A phenylalanine juts from one helix of the target, a nuclease domain-containing protein from Dyella, near the start of a nonpolar strip of leucine, methionine and valine side chains. A 70-residue minibinder lays two helices against this strip and reaches the loops on either side. All structures and outcomes here come from computation, and none has been checked by experiment.

Target sequence: MKRSTPIARTAMKRSSRPKMTPARKAAAGEDCTLNVAGVCNYNAETVILAHFRWLGDCGGSMKPTDLQAAYGCSECNRWTDSPTPAERNATYESDRNFYALRAMVRTQLRMVAKGIIQVKGVAA

Starting binder sequence: RKIKISLELKGDSLDEESKLTIKNSFKSYEEVANLAPNMDEEEIESFLEEYLEKLGFKESDYTLTIEYEN

In silico complex, binder last:
Amino acid sequence: MKRSTPIARTAMKRSSRPKMTPARKAAAGEDCTLNVAGVCNYNAETVILAHFRWLGDCGGSMKPTDLQAAYGCSECNRWTDSPTPAERNATYESDRNFYALRAMVRTQLRMVAKGIIQVKGVAA
Amino acid sequence: RKIKISLELKGDSLDEESKLTIKNSFKSYEEVANLAPNMDEEEIESFLEEYLEKLGFKESDYTLTIEYEN
């Protein structure tokens, strides 16, 4: 119960709060695009724009880009970030990159459909 | 080995913001592909061609090249 609690009204308490970009706002209610086999919970309520932290900053000095990210449910996001020992099997690194590439494409196409990403002039 | 993904867009009607958006997307795809060098070239190409086709590009609107360096 947070009628007049300062937390809801003072979201400024720590400036580390992520900025809600249109891409991040649009994640609410989307289906997971990672769909990791045996991991995905298929719960759209948990979907966020999950950034791929294992890619690091090797090309990202210009921006914290929403392009190296995908709409991922809580379990798929956990799997990409903090897999269990059993999940960290011999193919884990390769699988993670496969799922990430697929999910980035799916997510960006959804962003185009929603008007978040605009590509103009595709007229042959 | 290192993968280089080159995209040449052949249309004149694409505005500069759209060109930058596509360029940044493909830079991101190249970066992911290089972290998994055992990914099949054909799989990578298929994902990227589907992306362009769903954006509205026809095969005649672009040249997509995937190369290995060193």

The phenylalanine is target F98, and the strip continues through L101, M104, V105, L109 and V112. Each mutant is built on and compared with the working design, the best binder up to that point, which is at first the starting sequence.

Against the working design, the Y29N and A36S mutant loses on predicted affinity. Y29, on the binder's first helix, lies across target L101, M104, V105 and Q108 and hydrogen-bonds to Q108, while A36 in the following loop rests on target N97. The mutant cannot be placed reliably on the target. Asparagine is probably too small and polar to cover the strip, though A36S may share the blame.

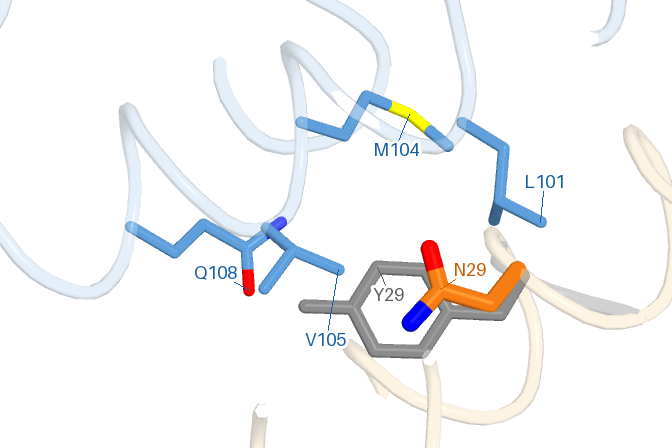
Y29N overlaid on the earlier pose, with the old side chain gray, the new one orange and target L101, M104, V105 and Q108 blue. Here and below, any dashes link polar atoms that lie close in one sampled model; the text follows the consensus of the predictions, so the two can differ.

Calculations indicate that V32A with K54F disfavors complex formation. Binder V32, on the first helix, sits among target L55, N97, L101 and M104, and K54, on the second, leans on target L109. No dependable binding mode emerges for the pair. Alanine may leave a nonpolar hollow underfilled, but neither replacement is tested separately.

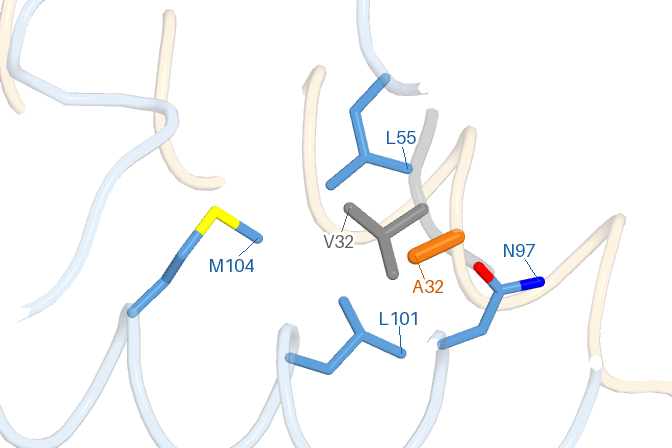
V32A among target L55, N97, L101 and M104.

With Y51V built into the binder, the target is expected to find it a looser partner. The tyrosine extends from the second helix to target V105 and L109, and with valine the complex becomes uncertain. A short, branched side chain presumably cannot span the gap that the ring does, and it is also less suited to a helix.

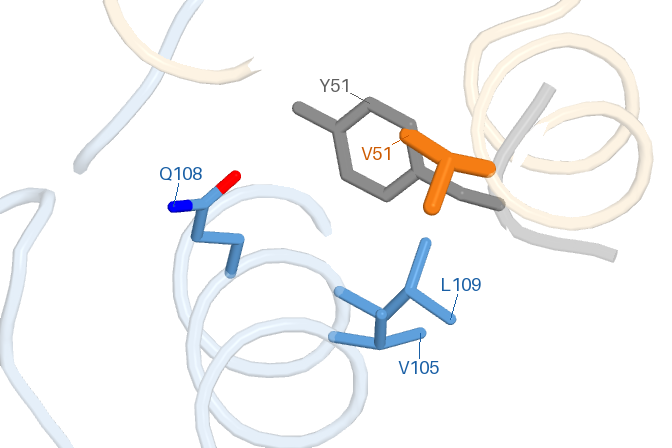
Y51V beside target V105, Q108 and L109.

The E43D and I44D mutant trails the working design in computed affinity. Both positions are on the second helix, where E43 only grazes target F98 and I44 has no consistent partner. The mutant's placement is unresolved, and such sparse contacts explain little. Aspartate favors helices poorly, and a charge replacing isoleucine could disturb the binder's own fold.

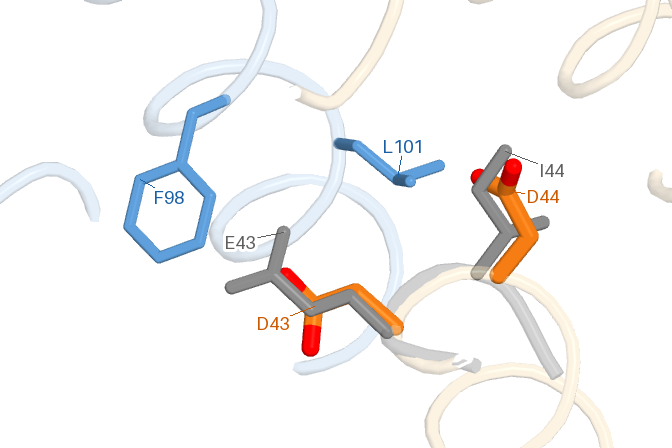
E43D and I44D overlaid on the earlier pose, near target F98 and L101.

In the calculations, E31D favors complex formation, and it enters the working design. On the first helix, glutamate touches target C58 and hydrogen-bonds to target Q68, whereas the shorter aspartate hardly reaches Q68. Elsewhere, binder F47, E50 and Y51 pick up target V105, L109 and V112 respectively, while V32 leaves target N97 and F47 leaves target L101. The benefit may come from this resettling along the strip, since position 31 itself gives up contact.

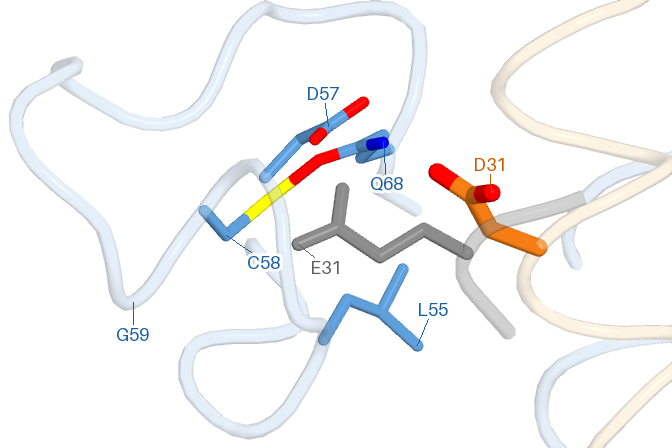
E31D with target L55, D57, C58, G59 and Q68.

M39L makes the binder a tighter predicted partner for the target and is carried forward. From the loop between the binder's helices, methionine meets target F98 and L101; leucine keeps both and adds N97. Binder V32 gains target Q68, N38 gains target S94, and L35 trades target N97, including a backbone hydrogen bond, for target L55. Binder F47 loses target V105. The branched side chain may seat the loop better in this setting.

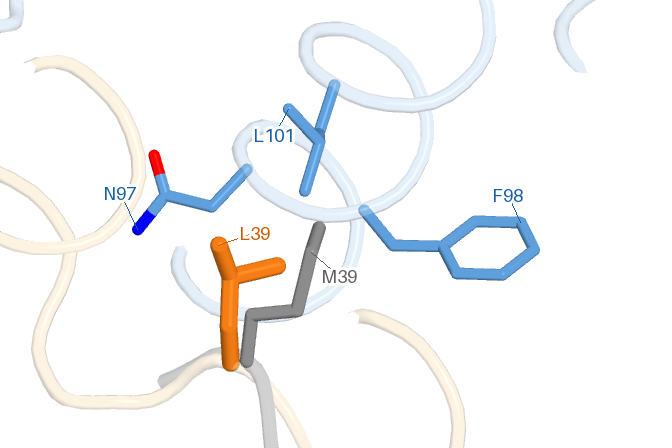
M39L by target N97, F98 and L101, with the old binder overlaid on the new pose.

Set against the working design, F47L loses on modelled affinity. The ring on the second helix covers target F98, L101 and R102, and leucine retains only L101 and R102. The distant hydrogen bond from binder S13 to the backbone of target G121 also disappears. Giving up ring-to-ring contact with F98 is a plausible cost.

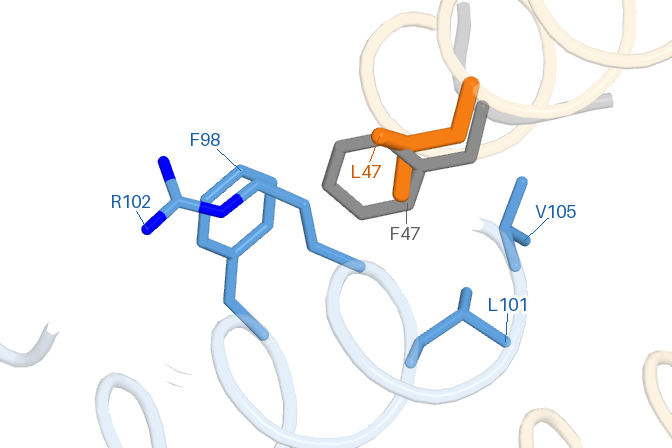
F47L facing target F98, L101, R102 and V105.

V32F is calculated to disfavor complex formation strongly. By now binder V32 nestles among target F52, Q68, L101 and M104, and with phenylalanine there is no trustworthy arrangement of the two chains. The surroundings are largely nonpolar, so the likelier difficulty is fitting a much larger side chain into the interface as this working design forms it.

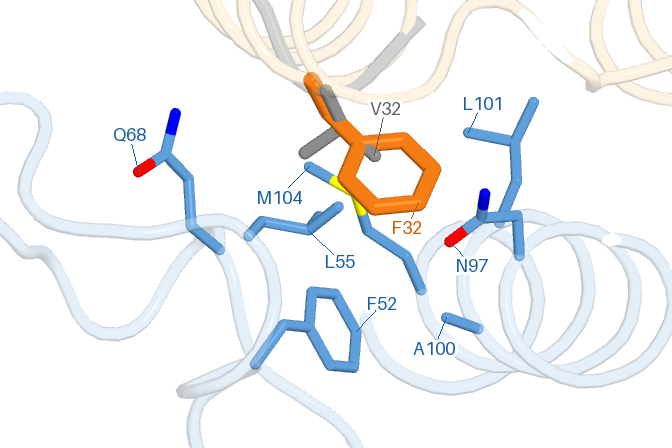
V32F overlaid on the earlier pose, among target F52, L55, Q68, N97, A100, L101 and M104.

If L14A is introduced, the target is predicted to find the binder a far looser partner. L14, in the loop before the first helix, rests against target V122, while alanine merely brushes K120, G121 and V122. The binder shifts: its D15 gains contact and a backbone hydrogen bond with target K120, and S13 loses its bond to target G121. The leucine appears to be a nonpolar anchor for this end of the interface.

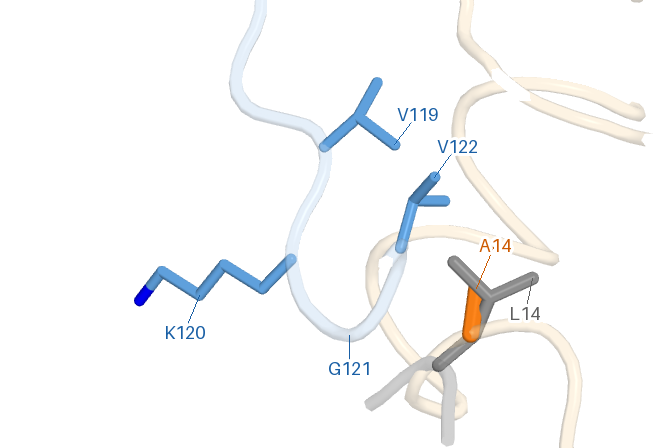
L14A next to target V119, K120, G121 and V122.

The Y29F and F47L mutant beats the working design on predicted affinity, and both replacements are kept. Binder Y29 no longer hydrogen-bonds to target Q108 at this stage, and F29 preserves contact with target L101, M104 and V105 while adding Q108. L47 again lets go of target F98. Because F47L alone does worse on the same background, Y29F seems to supply the gain, perhaps by removing a hydroxyl that is costly to bury without a partner.

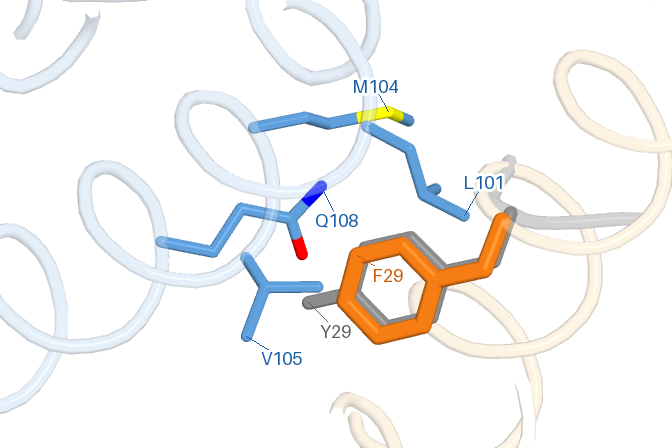
Y29F against target L101, M104, V105 and Q108.

Calculations show S13K to be roughly neutral toward complex formation, so the working design keeps serine. Lysine forfeits this loop position's hydrogen bond to the backbone of target G121 and finds no lasting contact, while binder T21 gains target V119. Either the bond is worth little or the new contact offsets it.

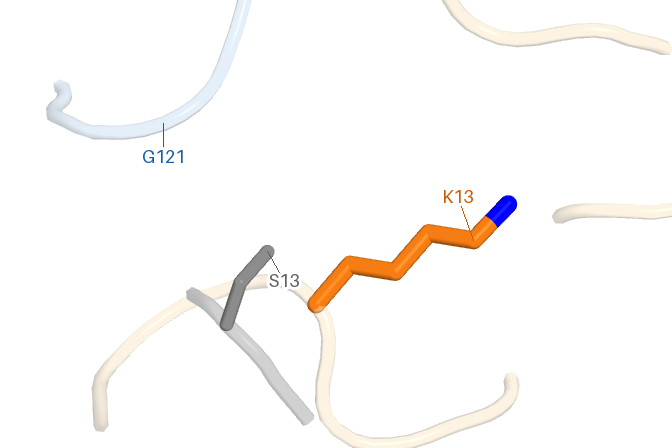
S13K near target G121.

Engineering in L14I, N38Y and F57W gives the target a much looser partner in the prediction. All three are binder loop positions: L14 meets target G121 and V122, F57 also meets V122, and N38 touches target S94. The mutant has no well-defined position on the target. Reshaping both side chains around V122 might crowd it, but the tyrosine could equally be responsible.

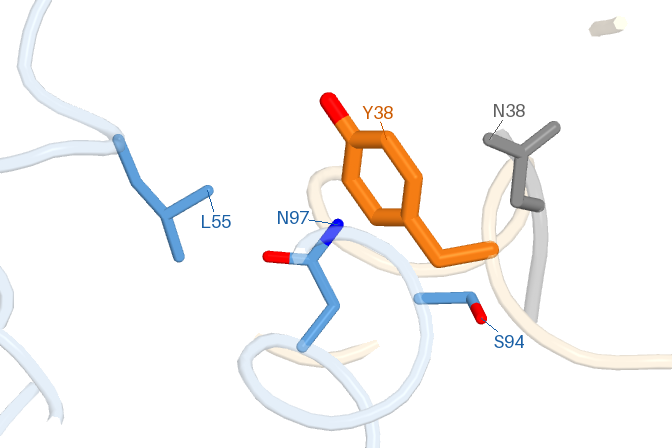
N38Y overlaid on the earlier pose, with target L55, S94 and N97.

The L39M mutant, which restores the original loop residue, falls behind the working design on computed affinity. Both side chains touch target N97, F98 and L101, so the contacts do not account for the difference. The result does agree with the earlier preference for leucine, also seen with valine at binder position 32.

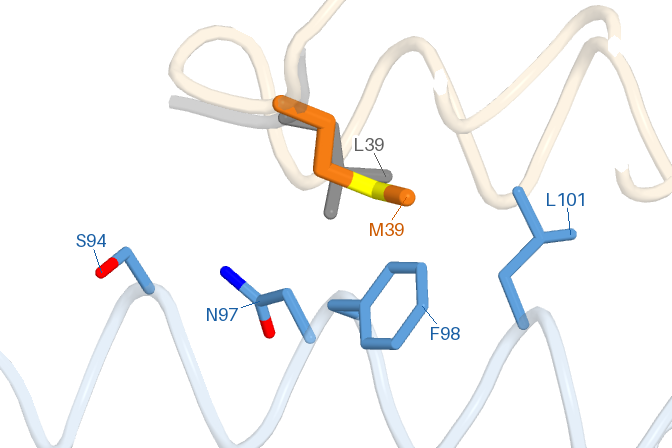
L39M beside target S94, N97, F98 and L101.

Together, V32F, L39M and K54E are calculated to favor complex formation, and all three pass into the working design. Where V32 reaches only target Q68 and M104, F32 fills a pocket lined by target F52, L55, N97, A100, L101 and M104. M39 keeps the leucine's partners, and E54 lies against target L109 as lysine does.

The filled pocket is the most visible change, yet V32F and L39M each do worse alone and K54E is never isolated, so no one replacement earns the credit. The ring may be accommodated because Y29F and F47L are now present, or because a flexible methionine nearby gives way.

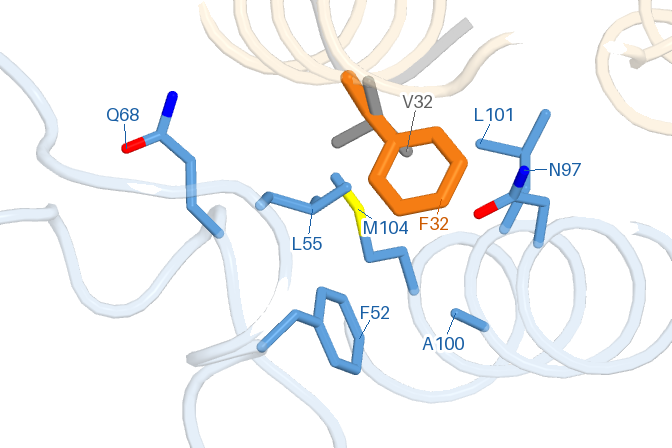
V32F surrounded by target F52, L55, Q68, N97, A100, L101 and M104.

With A36I, I44L and Y51S, the binder is expected to be a far looser partner for the target. I36 still meets target N97, but L44 only skims target L101, which I44 now contacts. S51 scarcely reaches target V105, R106 and L109, where tyrosine lies firmly on V105 and L109. The binder moves, bringing its L48 onto target V105, parting F32 from target N97 and breaking the hydrogen bonds from S13 and S18 to the target backbone. Loss of the tyrosine is a likely contributor, given the Y51V result.

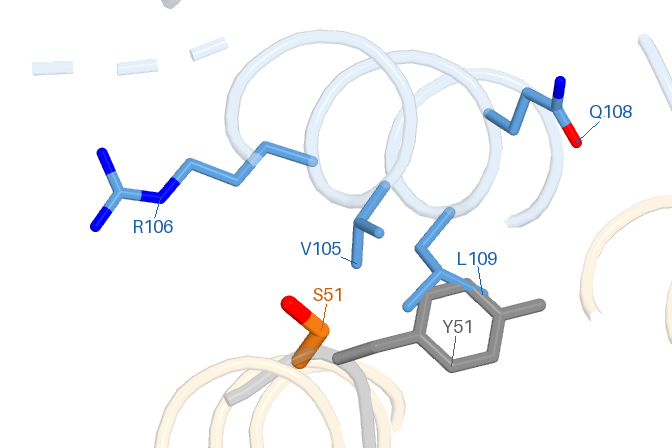
Y51S opposite target V105, R106, Q108 and L109.

Compared with the working design, D31T loses on predicted affinity and is not retained. Aspartate has marginal contact with target Q68, and threonine has equally marginal contact with target L55. New hydrogen bonds even form, from the binder's L14 backbone to target G121 and from N38 to target S94, so the contacts leave this loss unexplained.

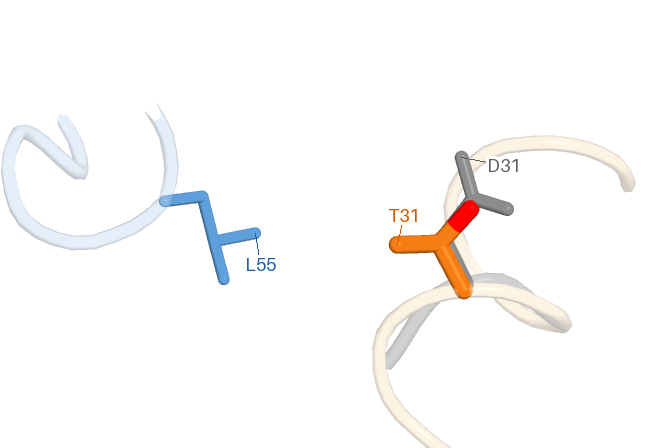
D31T near target L55, with the old binder overlaid on the new pose.

The best design overall carries Y29F, E31D, V32F, F47L and K54E, with position 39 back at methionine. It is predicted to bind far better than the starting binder, and its interface is modelled with confidence.

Final binder sequence: RKIKISLELKGDSLDEESKLTIKNSFKSFEDFANLAPNMDEEEIESLLEEYLEELGFKESDYTLTIEYEN

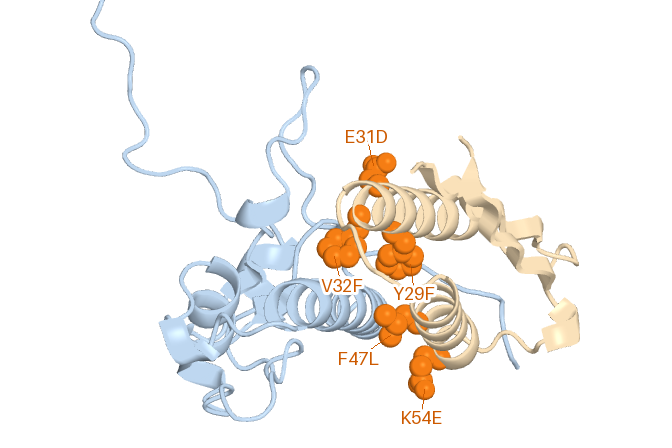
The whole final complex, with the target pale blue, the binder pale orange and side chains that differ from the start as orange spheres.

The predictions favor a binder that covers the target's helical strip with large nonpolar side chains. That means phenylalanine at binder position 29 over target M104, V105 and Q108, tyrosine at 51 over target V105 and L109, and leucine or methionine at 39 against target F98 and L101. Leucine is preferred at 39 in single comparisons, as is phenylalanine at 47, although the best combination has M39 and L47. Position 32 suits a nonpolar residue sized to its context: phenylalanine fills the pocket by target F52 and A100, but is favored only alongside other replacements.

At the edges, the predictions favor leucine at binder position 14 against target V122 and aspartate at 31, while the hydrogen bond from S13 appears dispensable. In the final model, polar contacts border the nonpolar center, with binder S25 and S28 hydrogen-bonding to target Q108 and binder E50 forming a salt bridge with target R106. The clearest things to avoid are shrinking binder L14 or Y51. On the weaker evidence of combined replacements, the predictions also disfavor asparagine at 29, alanine at 32, aspartates at 43 and 44, and reshaping loop positions 14, 38 and 57 at once.